# Editing a nanobody against a RelE/ParE family toxin

The starting design is a 116-residue nanobody directed at a type II toxin-antitoxin system RelE/ParE family toxin from Leucothrix pacifica. The target sequence may represent one domain of that protein.

Target: MKTESVVSYTVTLSEDAFEDLREVAHYIESFAPEKAEMFVGDIIDHFENVLGQFPHSGKLYLKQIRKLTYKKHTAFYIVDDEYRSVEILHVIDLAKPLEERGIDLG

Starting nanobody: QVQLVESGGGLVQPRGSLRLSCAASGFTTRILSISWYRQAPGKEREMVSTIGIYTDSTNYSDSVKGRFTISRDNAKNTVYLHMNSLKPEDTAVYYCNAKLRRGSPWGQGTQVTVSS

Predicted starting complex, target first:
Amino acid sequence: MKTESVVSYTVTLSEDAFEDLREVAHYIESFAPEKAEMFVGDIIDHFENVLGQFPHSGKLYLKQIRKLTYKKHTAFYIVDDEYRSVEILHVIDLAKPLEERGIDLG
Amino acid sequence: QVQLVESGGGLVQPRGSLRLSCAASGFTTRILSISWYRQAPGKEREMVSTIGIYTDSTNYSDSVKGRFTISRDNAKNTVYLHMNSLKPEDTAVYYCNAKLRRGSPWGQGTQVTVSS
């Protein structure tokens, strides 16, 4: 018998993460316009489901920033246990160069 | 879950203007698009306009093109329907509907009445 989930963290997107996802949508629109919305939805649903239930499951990346990868996209996020919230700071395509200078984590 | 609350309806004269608001709350990051629908008495609910949250695409039914504009304010999690050049035929209950990957919640509706 599983324990009832009493705590589910609220997952939000920073303005930068929101724009990252819009860039993903626009990129997919360039070759598969009918797939863009559902692909972004899949990414968002995954991160919200996992981070809402398991906010600390991502690997530590830098200080208090954690990362979690799904379908070649990495969410960089922070956890606020006091308010039971997760804020996704960026969603970055793994195929892009791993250059921290191009990511403003703020 | 996602909750939607419409506001801004009312009584307006023909050729008048009105702005409807659809305020979203809850897990709003999952919303992929917001649509306005309307339903006049005795008629089926019909699409009026749609805006894609991540794609920025907009669509309008032929009956409202050039008169209505859909827009979004991310800071307030709110989508607007700007209605101009209103006609008696626009009289209906206006509903907003969110498209999620799974599920399509509706708001409660707001009445728009255009009368001469």

Every structure and outcome here is a computed prediction, with no binding measurement behind it. Residues are numbered sequentially along each chain, without an antibody numbering scheme.

The nanobody sits across two helical stretches of the target and a neighbouring strand. In CDR1, Thr29 touches the target's strand at Leu13, Arg30 pairs with its Asp45 and Glu48, and Leu32 rests on its Glu37 and Gly41. In CDR2, Tyr54 lies among hydrophobic side chains from both helices, while Asp56 pairs with target Arg22. In CDR3, Lys99 and Arg101 face the acidic side of the second helix.

Each mutant is built on the best design so far, called the template, and compared with it.

## R30N + L32R

Binder Arg30 forms salt bridges with target Asp45 and Glu48 and a hydrogen bond to Asn49, while binder Leu32 lies against target Glu37 and Gly41. The two edits in effect move the arginine along CDR1.

Predicted binding is much weaker, and the template stays. The nanobody shifts on the target, with Asn30 bonding to the backbone of Val11 and Arg32 taking over the salt bridges to Asp45 and Glu48. Binder Thr55 loses target His26 and Glu29. Satisfying the same acids from a different position may cost the fit elsewhere, though the two edits cannot be judged separately.

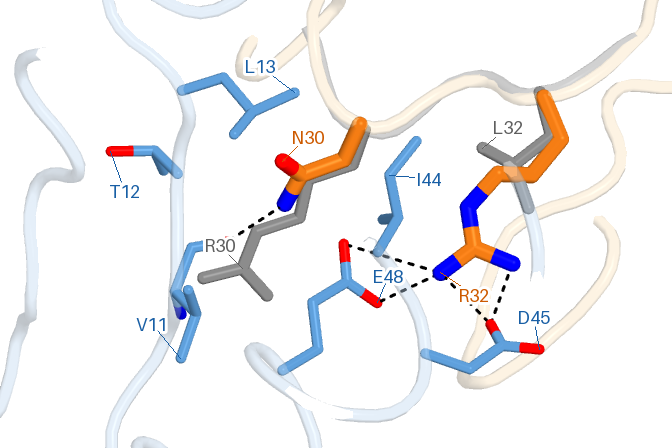
R30N + L32R near target Val11, Ile44, Asp45 and Glu48, with the old binder laid onto the new pose, old side chains in gray, new ones in orange and target residues in blue. Only one of the repeated predictions is pictured each time, with dashes for its possible hydrogen bonds; the discussion ignores those that don't recur across predictions.

## I53V + Y54N

Binder Ile53 touches target Phe18 and makes a backbone hydrogen bond to Arg22. Its neighbour Tyr54 contacts target Leu13, Phe18, Leu21, Arg22, Val40 and Ile44. Both become smaller.

The result is a large predicted loss, and neither edit is kept. The mutant cannot be placed reliably on the target, so its contacts are unknown. A small polar asparagine would plausibly leave the hydrophobic surface between the helices uncovered, but the valine may contribute too.

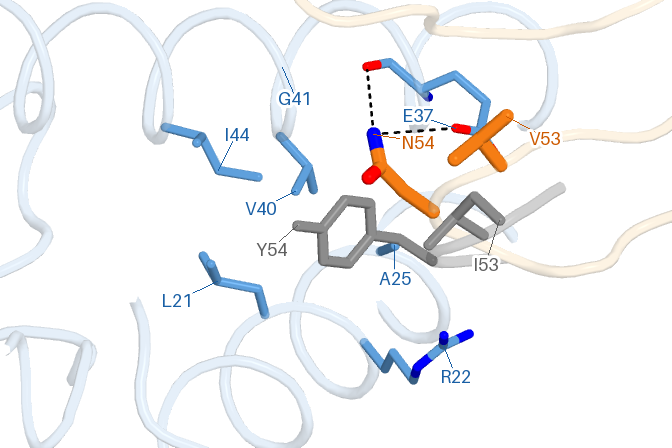
I53V + Y54N with target Leu21, Arg22, Val40 and Ile44 among the residues drawn.

## R101M

In CDR3, Arg101 lies along target Met38, Gly41 and Asp42 and forms salt bridges with Asp42 and Asp45. Methionine keeps a long, flexible chain and drops the charge.

This edit is expected to help, and the mutant becomes the template. Met101 covers target Met38, Gly41, Asp42 and Asp45 without either salt bridge. Glycine leaves an open patch on the helix, which a nonpolar chain probably fills well. Exposed salt bridges can be worth little, because both partners must give up water to form them.

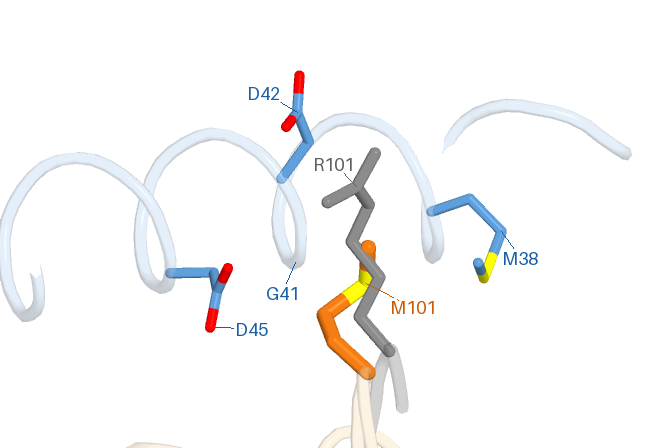
R101M beside target Met38, Gly41, Asp42 and Asp45.

## L32Y + D56Q

Binder Leu32 rests on target Glu37 and Gly41. In the current template, binder Asp56 has a salt bridge to target Arg22 and a hydrogen bond to His26. The edits enlarge the first residue and neutralize the second.

Predicted affinity decreases, so the template is unchanged. Tyr32 adds target Met38, but Gln56 only grazes Arg22 and Glu37. The CDR2 backbone gains hydrogen bonds to target Glu37, while binder Lys99 loses its salt bridge to that residue. The two missing ion pairs could explain the loss, without showing which edit matters more.

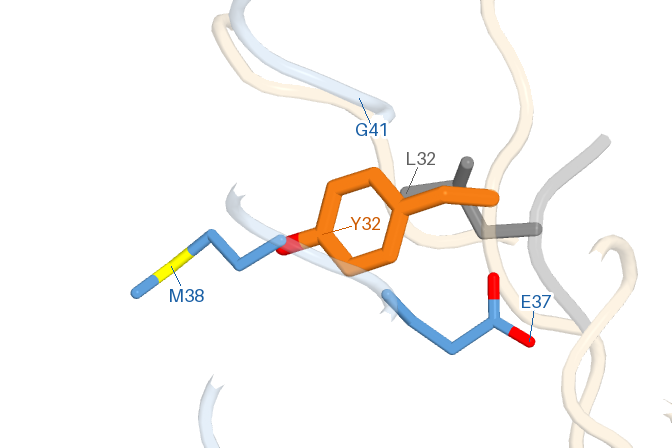
L32Y beside target Glu37, Met38 and Gly41.

## I53T

Binder Ile53 leans on target Phe18, with its backbone bonded to Arg22. Threonine is similarly branched, but smaller and more polar.

The edit is predicted to be harmless, with no clear benefit, and the template keeps isoleucine. Thr53 still touches Phe18. The backbone bond to Arg22 disappears, while binder Thr55 forms one to target His26. This position seems not to need the full hydrophobic bulk of isoleucine.

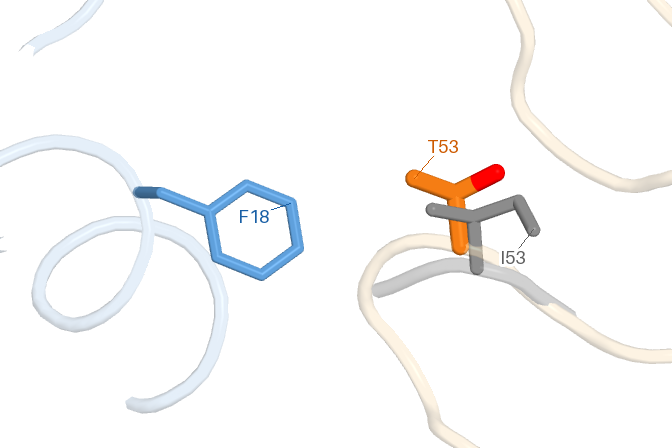
I53T next to target Phe18.

## L32Q + T55I

Binder Leu32 contacts target Glu37 and Gly41, and binder Thr55 sits against Glu29 and Glu37. One edit adds polarity and the other removes it.

Together they are predicted to be harmful and are set aside. Gln32 keeps Glu37 but no longer covers Gly41, and Ile55 adds target Ala36 to its contacts. Uncovering the glycine may be the cost, or it may be the placing of a purely nonpolar side chain between two glutamates.

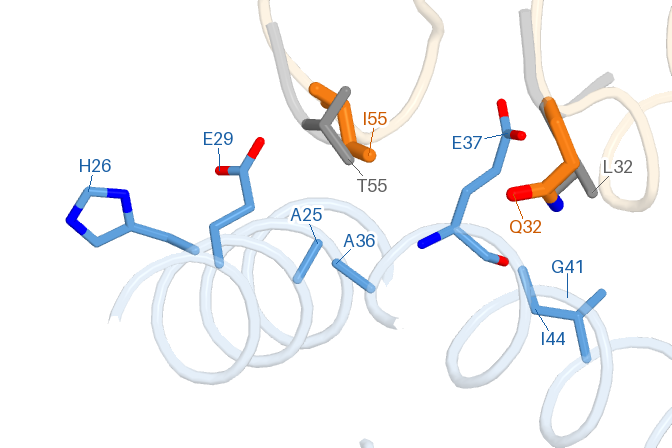
L32Q + T55I with target Glu29, Ala36, Glu37 and Gly41 among the residues drawn.

## L32T

Here binder Leu32, on target Glu37 and Gly41, is changed by itself to a shorter, polar residue.

Predicted binding is weaker, and leucine stays. Thr32 hardly reaches either target residue. Target Glu37 gains a hydrogen bond from binder Thr55 and loses its salt bridge with binder Lys99. Threonine is probably too short to fill the space against the helix.

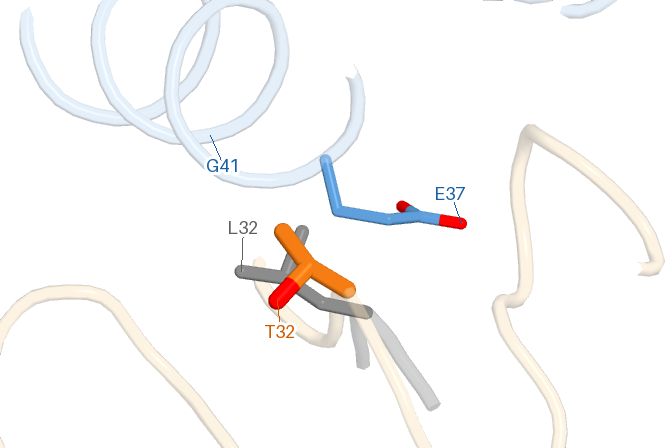
L32T facing target Glu37 and Gly41.

## L32F

Binder Leu32, covering target Glu37 and Gly41, now becomes a larger hydrophobic residue.

This is a predicted loss, and the edit is dropped. Phe32 keeps both contacts and adds target Met38, but Glu37 again trades binder Lys99 for Thr55. Since both a smaller and a larger residue fare worse, leucine likely has the shape that covers the helix while letting the neighbouring ion pair form.

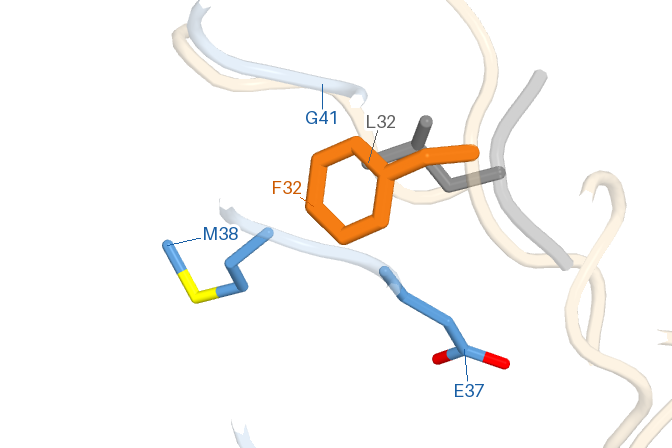
L32F against target Glu37, Met38 and Gly41.

## L32R + D56E

These edits put a positive charge in place of binder Leu32, beside target Glu37 and Gly41, and lengthen binder Asp56, which holds target Arg22 and His26.

Predicted affinity decreases sharply, and the template stands. Arg32 lies on target Glu37, Met38 and Gly41 without forming a salt bridge. Glu56 still pairs with Arg22 but loses His26. Binder Tyr54 no longer packs against Arg22, and Lys99 separates from Glu37. Both longer side chains may disturb their neighbours. L32R appears in two large predicted losses, though never alone.

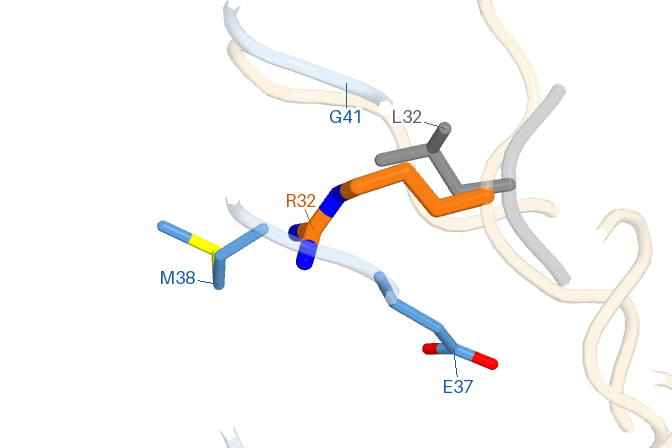
L32R beside target Glu37, Met38 and Gly41.

## M101E

Binder Met101 spans target Met38, Gly41, Asp42 and Asp45. Glutamate is of similar length and carries a negative charge.

The edit is expected to hurt, so methionine remains. Glu101 touches only Asp45. Repulsion from the two target aspartates probably keeps it from lying along the helix, leaving the Met38 and Gly41 patch bare.

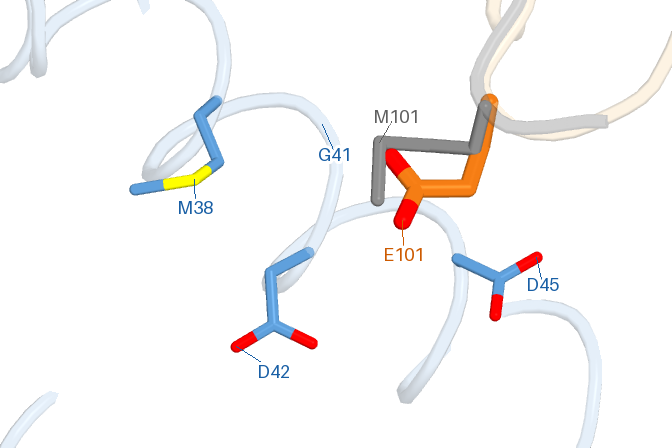
M101E near target Met38, Gly41, Asp42 and Asp45.

## R30K + I53Y

In the template, binder Arg30 lies against target Glu48 and forms a salt bridge with it. Binder Ile53 contacts target Phe18 and bonds through its backbone to Arg22. The edits retain the charge at 30 and add a ring at 53.

The pair gives a predicted gain, and both edits enter the template. Lys30 preserves the Glu48 interactions, while Tyr53 keeps the backbone bond but not the Phe18 contact. Binder Phe27 now reaches target Thr10, and binder Thr29 loses a hydrogen bond to Glu48. These small changes do not clearly explain the gain, and neither edit can be credited alone.

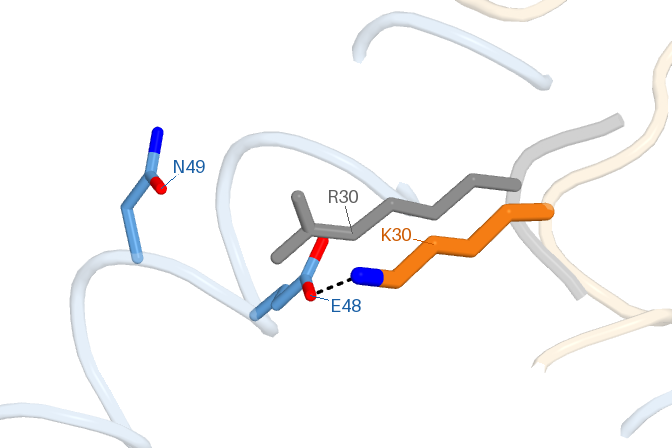
R30K beside target Glu48 and Asn49.

## Y54F

Binder Tyr54 sits among target Phe18, Leu21, Arg22, Val40 and Ile44. Phenylalanine removes only its hydroxyl group.

Predicted binding is far weaker, and tyrosine is retained. Phe54 touches the same residues plus Glu37, but the nanobody moves. Binder Lys30 leaves target Glu48 for Glu15 and Phe18, and binder Phe27 and Thr29 lose their hold on the strand. The hydroxyl may help set the ring's position, and with it the whole pose, although no hydrogen bond from it is evident to confirm this.

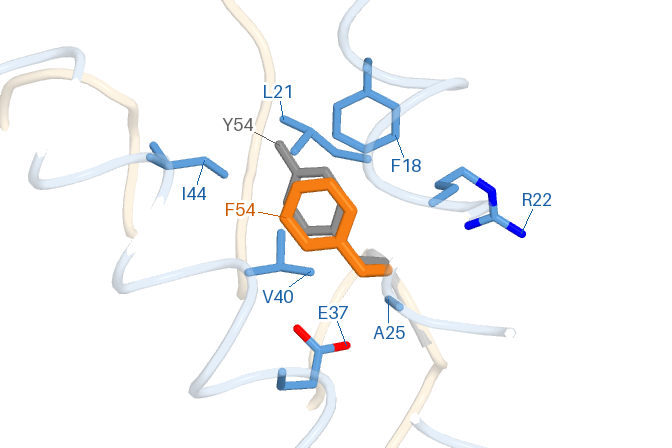
Y54F among target Phe18, Leu21, Arg22, Glu37, Val40 and Ile44.

## T29F

Binder Thr29 now touches just one target residue, Leu13 on the strand. Phenylalanine puts a large nonpolar ring in its place.

Predicted affinity increases, and this mutant is the new template. Phe29 contacts target Val11, Thr12, Leu13 and Ile44, and binder Tyr53 settles against target Phe18. The ring likely fills a hydrophobic space between strand and helix that threonine is too small to occupy.

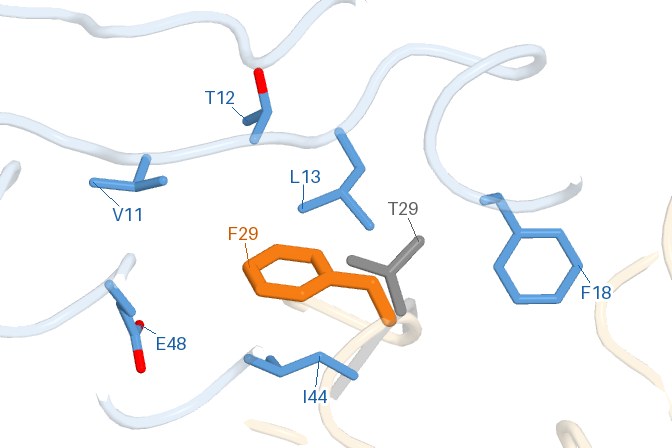
T29F with target Val11, Thr12, Leu13, Phe18, Ile44 and Glu48.

## F29H

Binder Phe29 bridges target Val11, Thr12 and Leu13 to Ile44. Histidine offers a smaller, more polar ring.

The change is predicted to be harmful, and phenylalanine stays. His29 touches only Leu13, much as threonine does. A ring alone is apparently not enough, and the site seems to reward hydrophobic bulk.

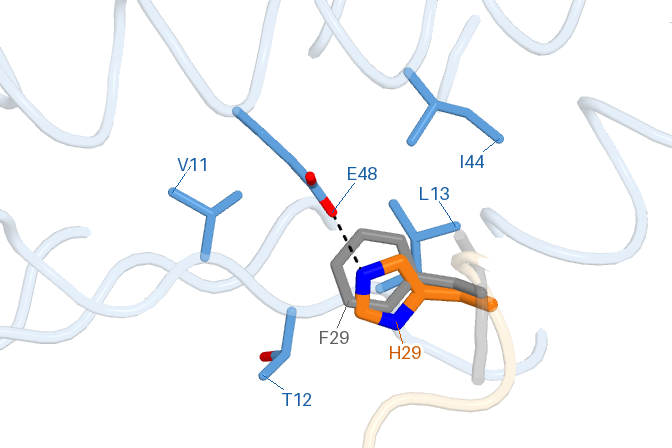
F29H near target Val11, Thr12, Leu13, Ile44 and Glu48.

## M101R

Binder Met101 currently covers target Met38, Gly41 and Asp45. This edit restores the starting arginine in the updated template.

The reversal is expected to hurt and is not adopted. Arg101 touches Asp42 and Asp45 and forms a salt bridge with Asp42, but leaves Met38 and Gly41. With both charges faring worse than methionine, nonpolar coverage appears to be worth more here than an ion pair.

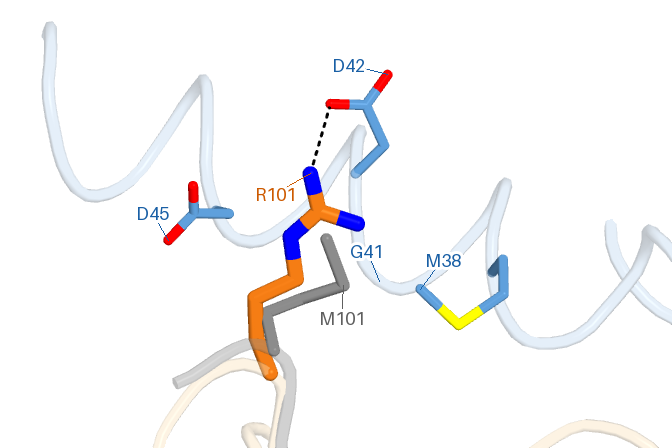
M101R beside target Met38, Gly41, Asp42 and Asp45.

## K30A

Binder Lys30 rests against target Glu48 and pairs with its charge. Alanine removes both the reach and the charge.

The outcome is a predicted loss, so lysine is kept. Ala30 only brushes target Ile44. Binder Phe27 moves from target Thr10 to Glu48, Tyr53 loses Phe18, and Tyr54 loses a backbone bond to His26. The long basic side chain probably steadies the neighbouring contacts as well as supplying a salt bridge.

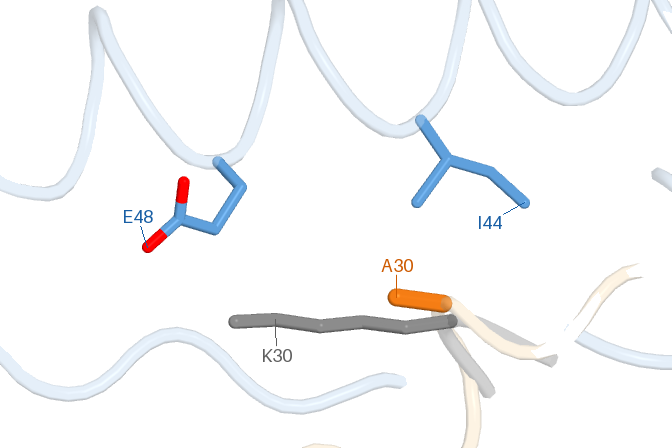
K30A near target Ile44 and Glu48.

## K99E

Binder Lys99 forms a salt bridge with target Glu37. Glutamate reverses its charge.

Predicted binding is weaker, and the template is unchanged. Glu99 finds no lasting contact with the target, and binder Asp56 loses its hydrogen bond to His26. Replacing an attraction with a likely repulsion on this acidic face would account for the result.

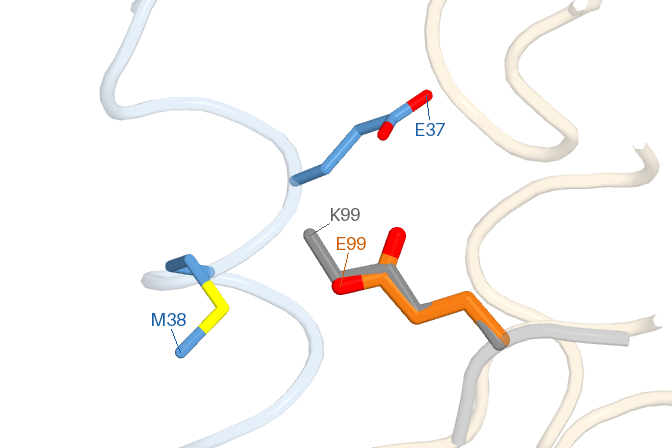
K99E near target Glu37 and Met38.

## The final design and what the target favors

The best design carries T29F + R30K + I53Y + R101M. Its predicted binding is much stronger than that of the starting nanobody, and its interface is modelled with confidence.

Final nanobody: QVQLVESGGGLVQPRGSLRLSCAASGFTFKILSISWYRQAPGKEREMVSTIGYYTDSTNYSDSVKGRFTISRDNAKNTVYLHMNSLKPEDTAVYYCNAKLMRGSPWGQGTQVTVSS

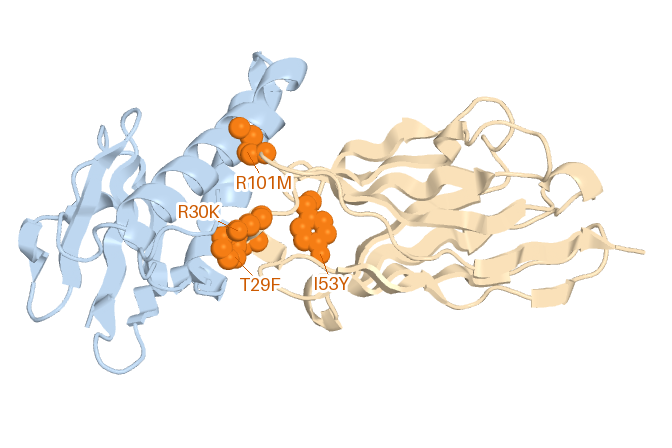
The whole final complex, with the target in pale blue, the binder in pale orange and the side chains that differ from the start as orange spheres.

The predictions favor a hydrophobic centre held by well-fitted side chains. Binder position 54 needs tyrosine against target Phe18, Leu21, Arg22, Val40 and Ile44, and even phenylalanine is a poor substitute. Position 29 prefers a large nonpolar ring between the target's strand and Ile44. Over target Gly41, the favored residues are leucine at binder position 32 and uncharged methionine at 101. Position 53 appears more tolerant.

Around that centre, the predictions favor positive binder residues at 30, for target Glu48, and at 99, for Glu37. Binder Asp56 pairs with target Arg22 and bonds to His26, though its replacements are tested only alongside other edits.

The changes to avoid are resizing Leu32, making position 29 polar, trimming Tyr54 or Lys30, and putting an acid at 99 or either charge at 101. The target's acidic helix does not reward positive charge everywhere, and an added contact is a poor trade when it displaces a neighbouring interaction or shifts the pose.